# Nanobody substitutions against translation initiation factor IF-1

A phenylalanine, one place from the end of the chain, stood out at the site on translation initiation factor IF-1. It lay in a loop, alongside strands bearing proline, leucine, tyrosine and several charged residues.

Target sequence: MAKEELLEFPGTVSELLPNATFRVKLENDHEIIAHTAGKMRKNRIRVLAGDKVLVEMTPYDLTKGRITYRFK

Starting nanobody (VHH) sequence: QLQLVESGGGLVQAGGSLRLSCTASGSLGQAGWFRQGPGKEREFVAYILRSGGSTYYADSVKGRFTISRDNAKNTLYLQMNSLKSEDTAVYYCAARELIGGQLEFVWGKGTRVTVSS

A model of the two together, with the target as the first chain:
């Protein structure tokens, strides 16, 4: 993946969903469904409702993303 | 690798203002400011997208701090108004950079802000 194909947006976790998925509200109240990135799971970073996060997305599916960072 | 250098820190009285700058050695992607107060963990302050149109703030600084960027100068700014003693910290510039196929934060050395009452 070339770096200009990666889209990364801040968002807020609105809901914890089954199977380690999360509903994340982005700018303008757009919501997406995201999984945590493997690095976050490897480092045992817990994501909770209300947490501010970074979400990586591709331009080809703007309804799904990957949580890559949790702001403290 | 991208290098980030913060400047503009100093001693300021409560209620005062300071403007921090962060100059990058190359093109900045998405970037932000973090801070570490005495005896505390580093915490998020503000974040701005590459386009400059979307900004995000920690609740503790909303309405008082403004992040901005000048992409022609590879520079990130933090305007800090209505400073409080709890804003005393080392402030770090951080930017997302693609390293080995993964986006990672690259960090500056920090600039100290001391708010006296």
């Amino acid at each position: 993946m070339a770096k200009e194909e990666l889209l990364e947006f801040p968002g807020t976790v609105s809901e914890l969903l089954p199977n380690a998925t999360f509903r994340v509200k982005l700018e303008n109240d757009h919501e997406i469904i995201a999984h945590t990135a493997g690095k976050m799971r490897k480092n045992r970073i817990r994501v909770l409702a209300g947490d501010k996060v970074l979400v990586e997305m591709t331009p080809y599916d703007l309804t799904k993303g990957r949580i890559t960072y949790r702001f403290k | 690798q991208l290098q980030l250098v913060e400047s503009g820190g100093g001693l300021v009285q409560a209620g005062g203002s300071l403007r921090l700058s962060c100059t990058a050695s190359g093109s900045l992607g998405q970037a932000g400011w973090f801070r570490q107060g005495p005896g505390k963990e580093r915490e998020f302050v503000a974040y701005i997208l590459r386009s400059g149109g979307s900004t995000y703030y920690a609740d503790s600084v909303k309405g008082r701090f403004t992040i901005s960027r000048d992409n022609a100068k590879n520079t990130l700014y933090l305007q800090m108004n209505s400073l409080k003693s709890e804003d005393t910290a080392v402030y770090y510039c951080a930017a997302r950079e693609l390293i080995g196929g993964q986006l990672e934060f690259v960090w500056g050395k920090g600039t100290r802000v001391t708010v006296s009452s």

All structures were predicted, and effects on binding were computed from those models rather than measured. Residues are numbered sequentially along each chain, without an antibody scheme. Each candidate was compared with its parent, the best design up to that point.

## 1. Arg96Leu

Arg96Leu, early in the binder's CDR3 loop, decreased predicted affinity. Neither parent nor candidate could be placed reliably on the target, so contacts offered no explanation.

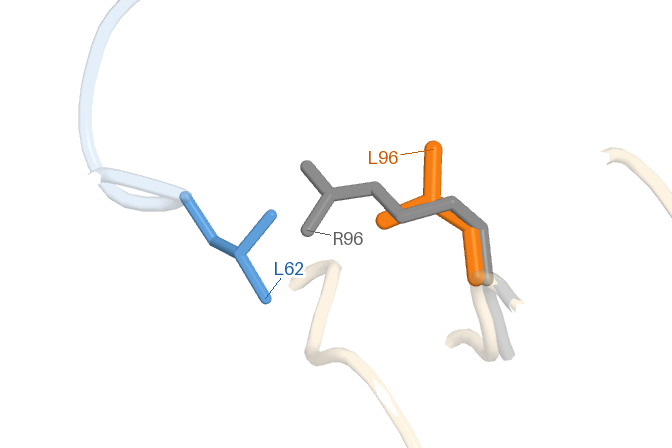
Arg96Leu near target Leu62, with the parent laid onto the candidate's pose; close-ups show the old side chain in gray, the new in orange and target residues in blue. Only one of the repeated predictions is pictured each time, with dashes for its possible hydrogen bonds; the text goes by what most predictions agree on, which may be fewer bonds.

## 2. Glu104Trp

Predicted affinity decreased with Glu104Trp, further along CDR3. An acid gave way to a large aromatic ring, but both poses were too uncertain to show why that mattered.

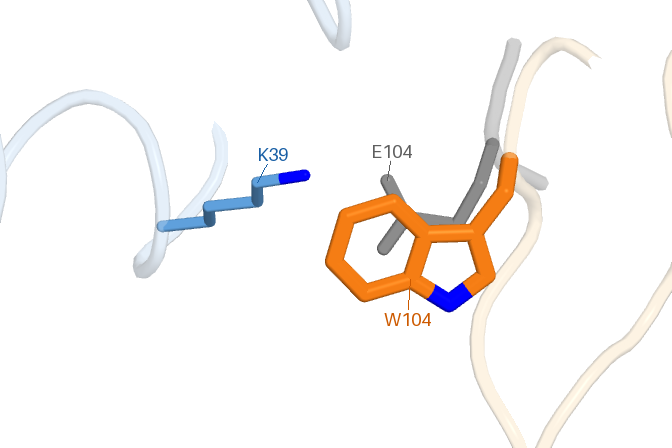
Glu104Trp with target Lys39.

## 3. Tyr56Asn, Arg96Lys and Leu103Ile

Combining Tyr56Asn, just past CDR2, with Arg96Lys and Leu103Ile in CDR3 decreased predicted affinity. The pose remained unsettled, and no single substitution could be blamed.

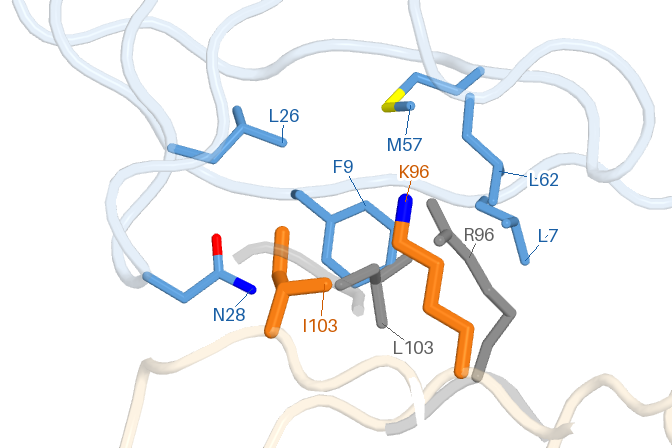
Arg96Lys and Leu103Ile near target Leu7, Phe9, Leu26 and Met57, with the parent laid onto the candidate's pose.

## 4. Tyr56Leu

Tyr56Leu greatly increased predicted affinity, and this candidate became the parent. The binder now adopted a credible pose, with Leu56 nestled against target Pro10, Gly11, Lys52 and Phe71. The two rings, the glycine and the hydrocarbon stem of the lysine offered a largely nonpolar surface. Leucine probably fitted it better than the longer, hydroxyl-bearing tyrosine.

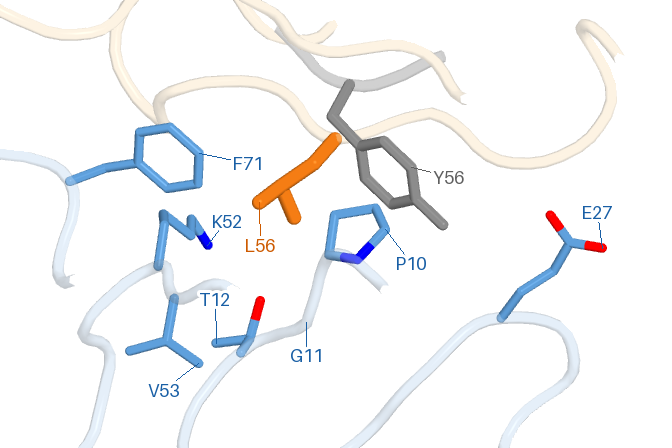
Tyr56Leu among target Pro10, Gly11, Lys52 and Phe71.

## 5. Tyr47Ile, Gly53Ser and Leu103Asp

Together, Tyr47Ile just before CDR2, Gly53Ser within it and Leu103Asp in CDR3 sharply decreased predicted affinity. In the parent, Tyr47 lay against target Pro10, Leu54 and Phe71, Gly53 grazed Glu27, and Leu103 rested on Glu8. The candidate had no dependable pose. Losing the ring or putting an acid beside Glu8 could have been responsible, but the effects were not separated.

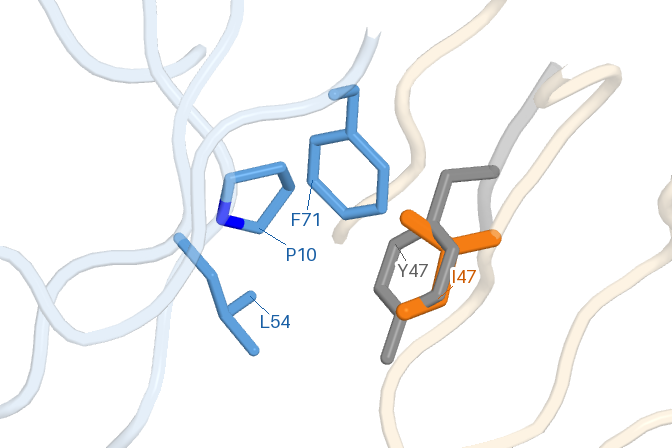
Tyr47Ile with target Pro10, Leu54 and Phe71.

## 6. Phe105Ile

Phe105Ile, near the end of CDR3, caused a large decrease in predicted affinity. Phe105 had met target Tyr69 and Phe71 in an aromatic cluster, and with isoleucine the pose became uncertain. Hydrophobicity alone apparently could not replace the ring's reach and flat face.

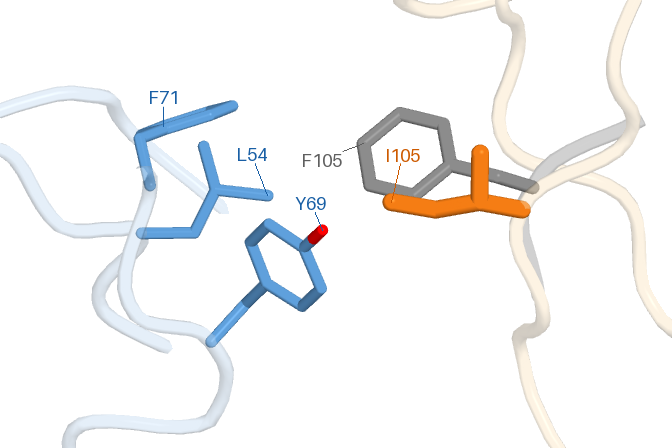
Phe105Ile with target Leu54, Tyr69 and Phe71.

## 7. Leu56Asn

With Leu56Asn, predicted affinity decreased steeply. Leucine had covered target Pro10, Gly11, Lys52 and Phe71, whereas asparagine left the binder without a reliable placement. The two side chains are similar in size, which pointed to polarity as the problem.

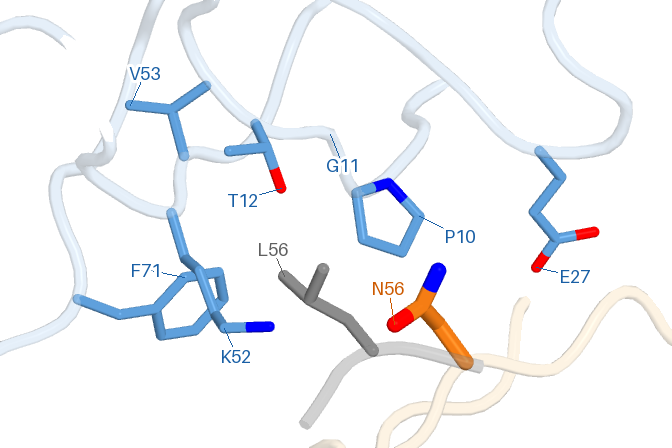
Leu56Asn among target Pro10, Gly11, Lys52 and Phe71.

## 8. Arg96Leu

Arg96Leu, now made in the Leu56 parent, greatly decreased predicted affinity. Arg96 had formed a salt bridge with target Glu8 while leaning on Leu54. Leucine could offer nonpolar contact but no charge, a plausible reason why the pose lost definition.

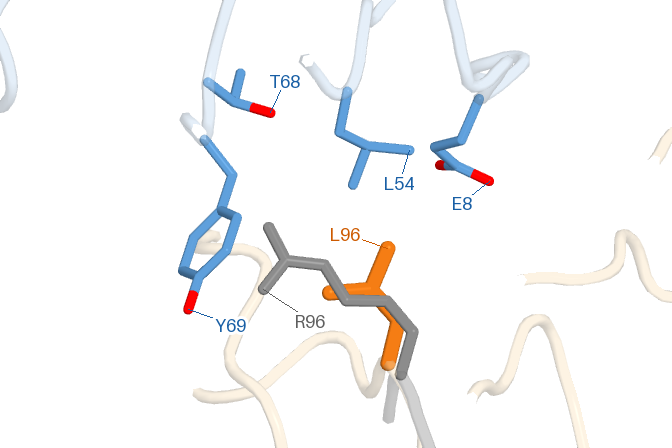
Arg96Leu with target Glu8, Leu54, Thr68 and Tyr69.

## 9. Leu49Trp

The CDR2 substitution Leu49Trp decreased predicted affinity by a wide margin. Leu49 had sat against target Phe9 and Pro10, and no trustworthy pose emerged with tryptophan. Its indole may have been too bulky for that space.

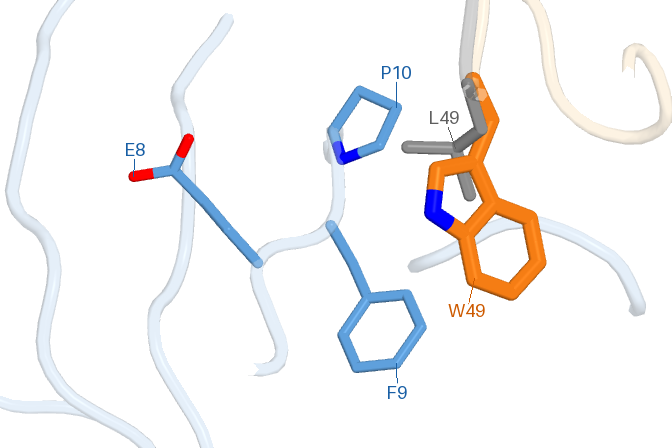
Leu49Trp beside target Glu8, Phe9 and Pro10.

## 10. Tyr47Pro

Tyr47Pro brought a large decrease in predicted affinity. The tyrosine had spanned target Pro10, Leu54 and Phe71, and the candidate could not be positioned with confidence. Proline lacks that reach and may also have distorted the binder's own strand.

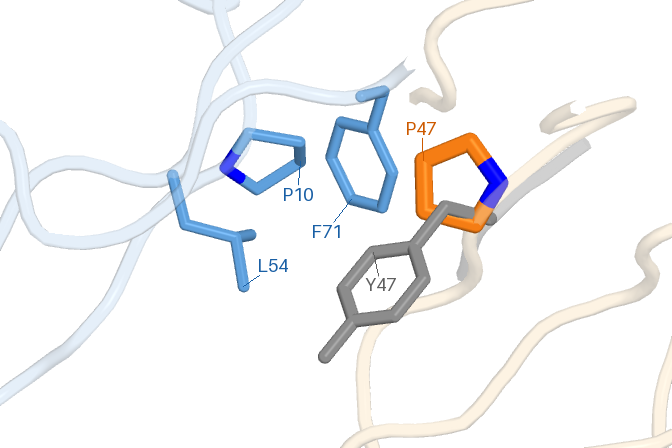
Tyr47Pro laid onto the parent's pose, with target Pro10, Leu54 and Phe71.

## 11. Leu103Arg

Leu103Arg increased predicted affinity and was carried forward. Leucine had simply rested against target Glu8. Arginine kept that contact, formed a salt bridge with the same residue and hydrogen-bonded to the backbone of target Leu6. Its longer reach seemingly outweighed the loss of binder Leu98's contact with target Lys3 and binder Glu104's salt bridge with target Lys39.

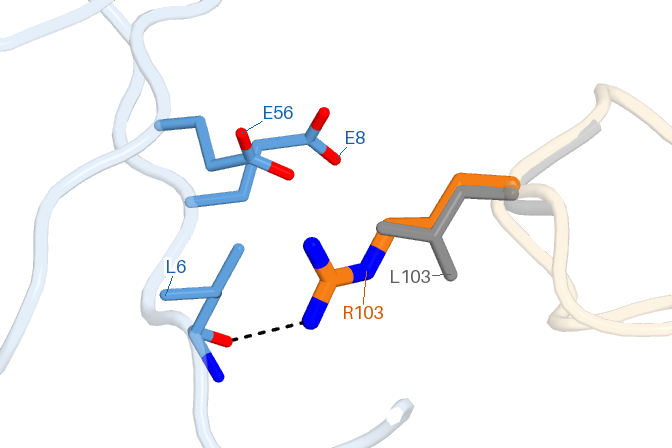
Leu103Arg with target Leu6, Glu8 and Glu56.

## 12. Arg96Asn

After Arg96Asn, predicted affinity decreased sharply. Arginine had bridged to target Glu8 and touched Leu54, while the short, neutral asparagine gave no settled pose. Taken with the leucine result, this suggested that the position needed length and positive charge.

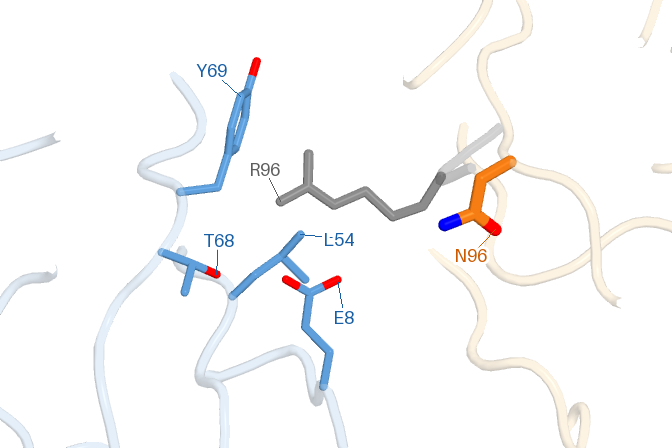
Arg96Asn laid onto the parent's pose, with target Glu8, Leu54, Thr68 and Tyr69.

## 13. Arg103Phe

Arg103Phe left predicted affinity essentially unchanged, and the parent kept arginine. The ring traded the salt bridge and backbone hydrogen bond for packing against target Leu6, Leu7, Glu8 and Glu56. Elsewhere, binder Phe34 reached target Tyr69, and binder Arg96 added packing with Glu8 and a hydrogen bond to Thr68. Binder Phe44, Tyr47 and Leu49 lost touch with target Lys52, Pro10 and Phe9, respectively. Gains and losses appeared to cancel, implying that charge was optional at position 103.

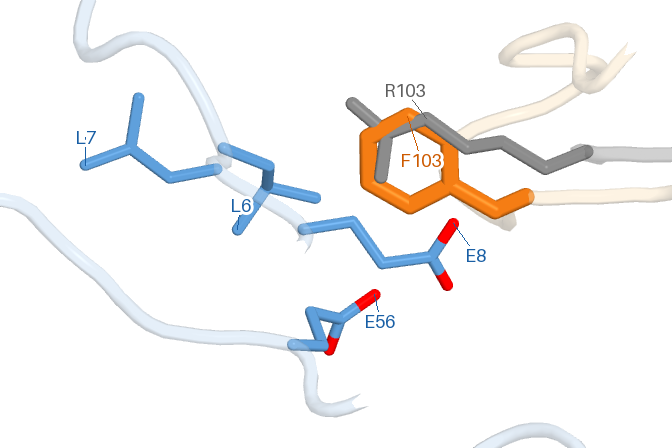
Arg103Phe with target Leu6, Leu7, Glu8 and Glu56.

## 14. Leu56Asp

Leu56Asp strongly decreased predicted affinity. Aspartate formed a salt bridge with target Lys52 but gave up Pro10, Gly11 and Phe71. Binder Asp59 lost its own bridge to Lys52, and binder Lys62 came close to that like charge. Binder Arg103 also lost its bridge to target Glu8, and Phe105 its contact with Phe71. Extra packing of binder Arg96 against Glu8 and a restored bridge from Glu104 to target Lys39 did not compensate. As with asparagine, a polar group seemed ill suited to this patch.

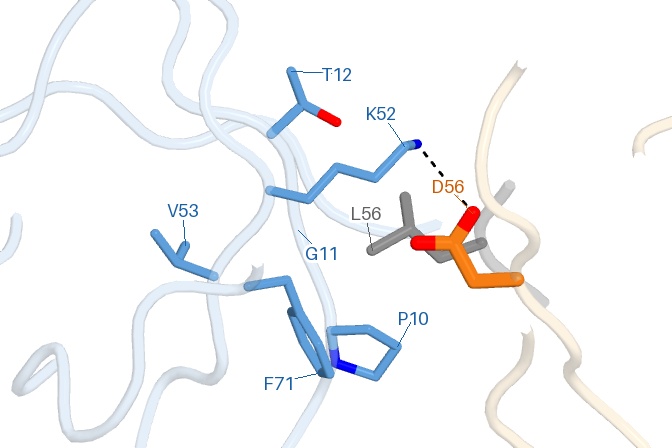
Leu56Asp among target Pro10, Gly11, Lys52 and Phe71.

## 15. Leu49Asn, Gly53Asn and Gln102Glu

Leu49Asn and Gly53Asn in CDR2, with Gln102Glu in CDR3, increased predicted affinity, and all three passed into the parent. Asn49 made no steady contact where leucine had met target Phe9 and Pro10. Asn53, like glycine, only brushed target Glu27. Glu102 exchanged glutamine's hydrogen bond to target Lys39 for a marginal contact with Lys3.

The gains lay elsewhere: binder Arg96 packed against target Glu8, while binder Leu98 met target Lys3 and Arg103 hydrogen-bonded to that lysine's backbone. However, Arg103 lost its bridge to Glu8, and binder Phe105 left target Leu54. CDR3 may have settled more favorably, but the contacts did not clearly explain the increase or single out a substitution.

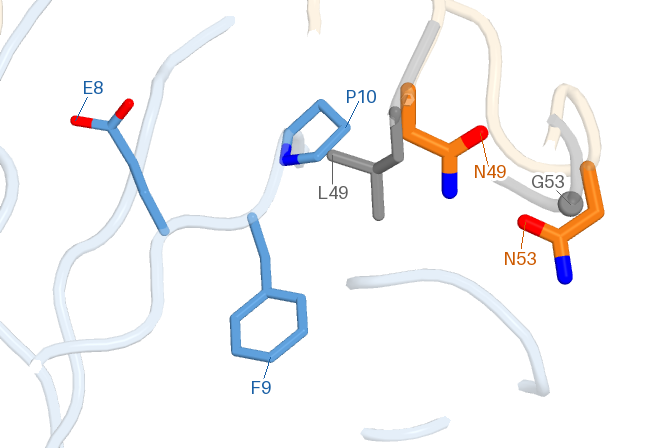
Leu49Asn and Gly53Asn with target Glu8, Phe9 and Pro10.

## 16. Phe105Ala

Phe105Ala decreased predicted affinity greatly. A methyl group replaced the ring that had lain against target Tyr69 and Phe71, and the pose became unreliable. Like isoleucine, alanine probably left too much of that aromatic surface uncovered.

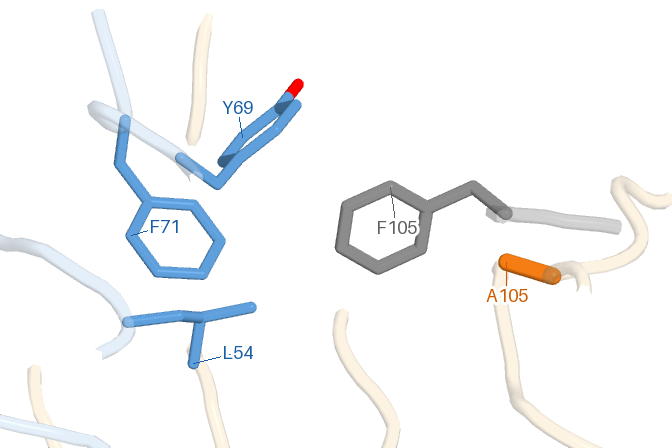
Phe105Ala laid onto the parent's pose, with target Leu54, Tyr69 and Phe71.

## 17. Ser54Arg

Ser54Arg, in CDR2, produced a large decrease in predicted affinity. Serine had only skimmed target Pro10 and Glu27, whereas arginine pressed against Phe9 and Glu27. Meanwhile, binder Leu56, Arg96 and Leu98 lost packing with target Gly11, Glu8 and Glu4, respectively. Accommodating the long side chain may have shifted the whole binder.

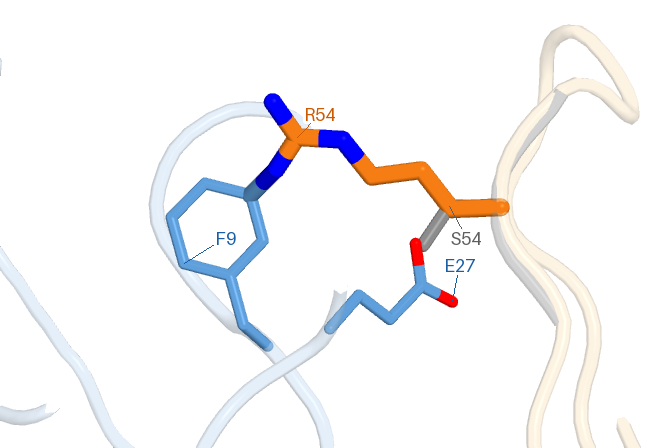
Ser54Arg near target Phe9 and Glu27, with the parent laid onto the candidate's pose.

## The best design and what the predictions favored

Candidate 15 was the best overall, carrying Leu49Asn, Gly53Asn, Tyr56Leu, Gln102Glu and Leu103Arg. Its predicted affinity was far above that of the start, although the modelled interface was only moderately confident.

Final sequence: QLQLVESGGGLVQAGGSLRLSCTASGSLGQAGWFRQGPGKEREFVAYINRSGNSTLYADSVKGRFTISRDNAKNTLYLQMNSLKSEDTAVYYCAARELIGGEREFVWGKGTRVTVSS

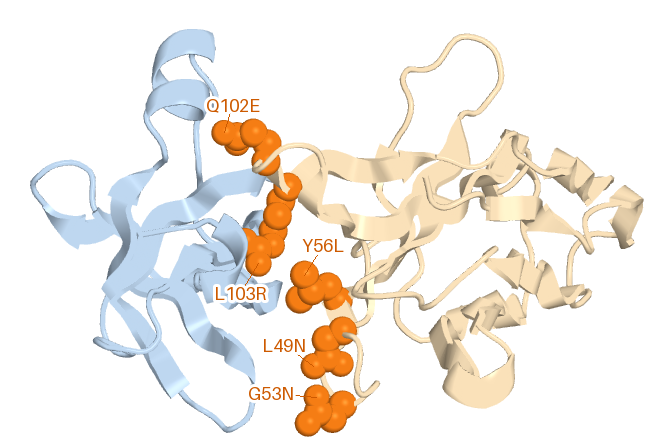
The final complex, with the target in pale blue, the binder in pale orange and side chains that differ from the start as orange spheres.

The predictions favored a hydrophobic core around target Phe71 and Pro10. On the binder, this meant leucine at 56, tyrosine at 47 and phenylalanine at 105, with Phe34 and Phe44 also contacting Phe71. Beside that core, target Glu8 was best served by arginine at binder position 96 and a large residue at 103, either arginine or phenylalanine, that also reached target Leu6.

Several supporting contacts were never tested by substitution. Binder Asp59 and Glu41 formed salt bridges with target Lys52 and Lys72, respectively. Binder Gln30 and Phe44 hydrogen-bonded to the target backbone at Glu8 and Lys72, and binder Leu98 lay against target Lys3 and Glu4.

The predictions argued against polar residues or tyrosine at binder position 56, even where a salt bridge formed. They also disfavored proline at 47, shorter neutral residues at 96, loss of the ring at 105, and bulky side chains at 49 or 54.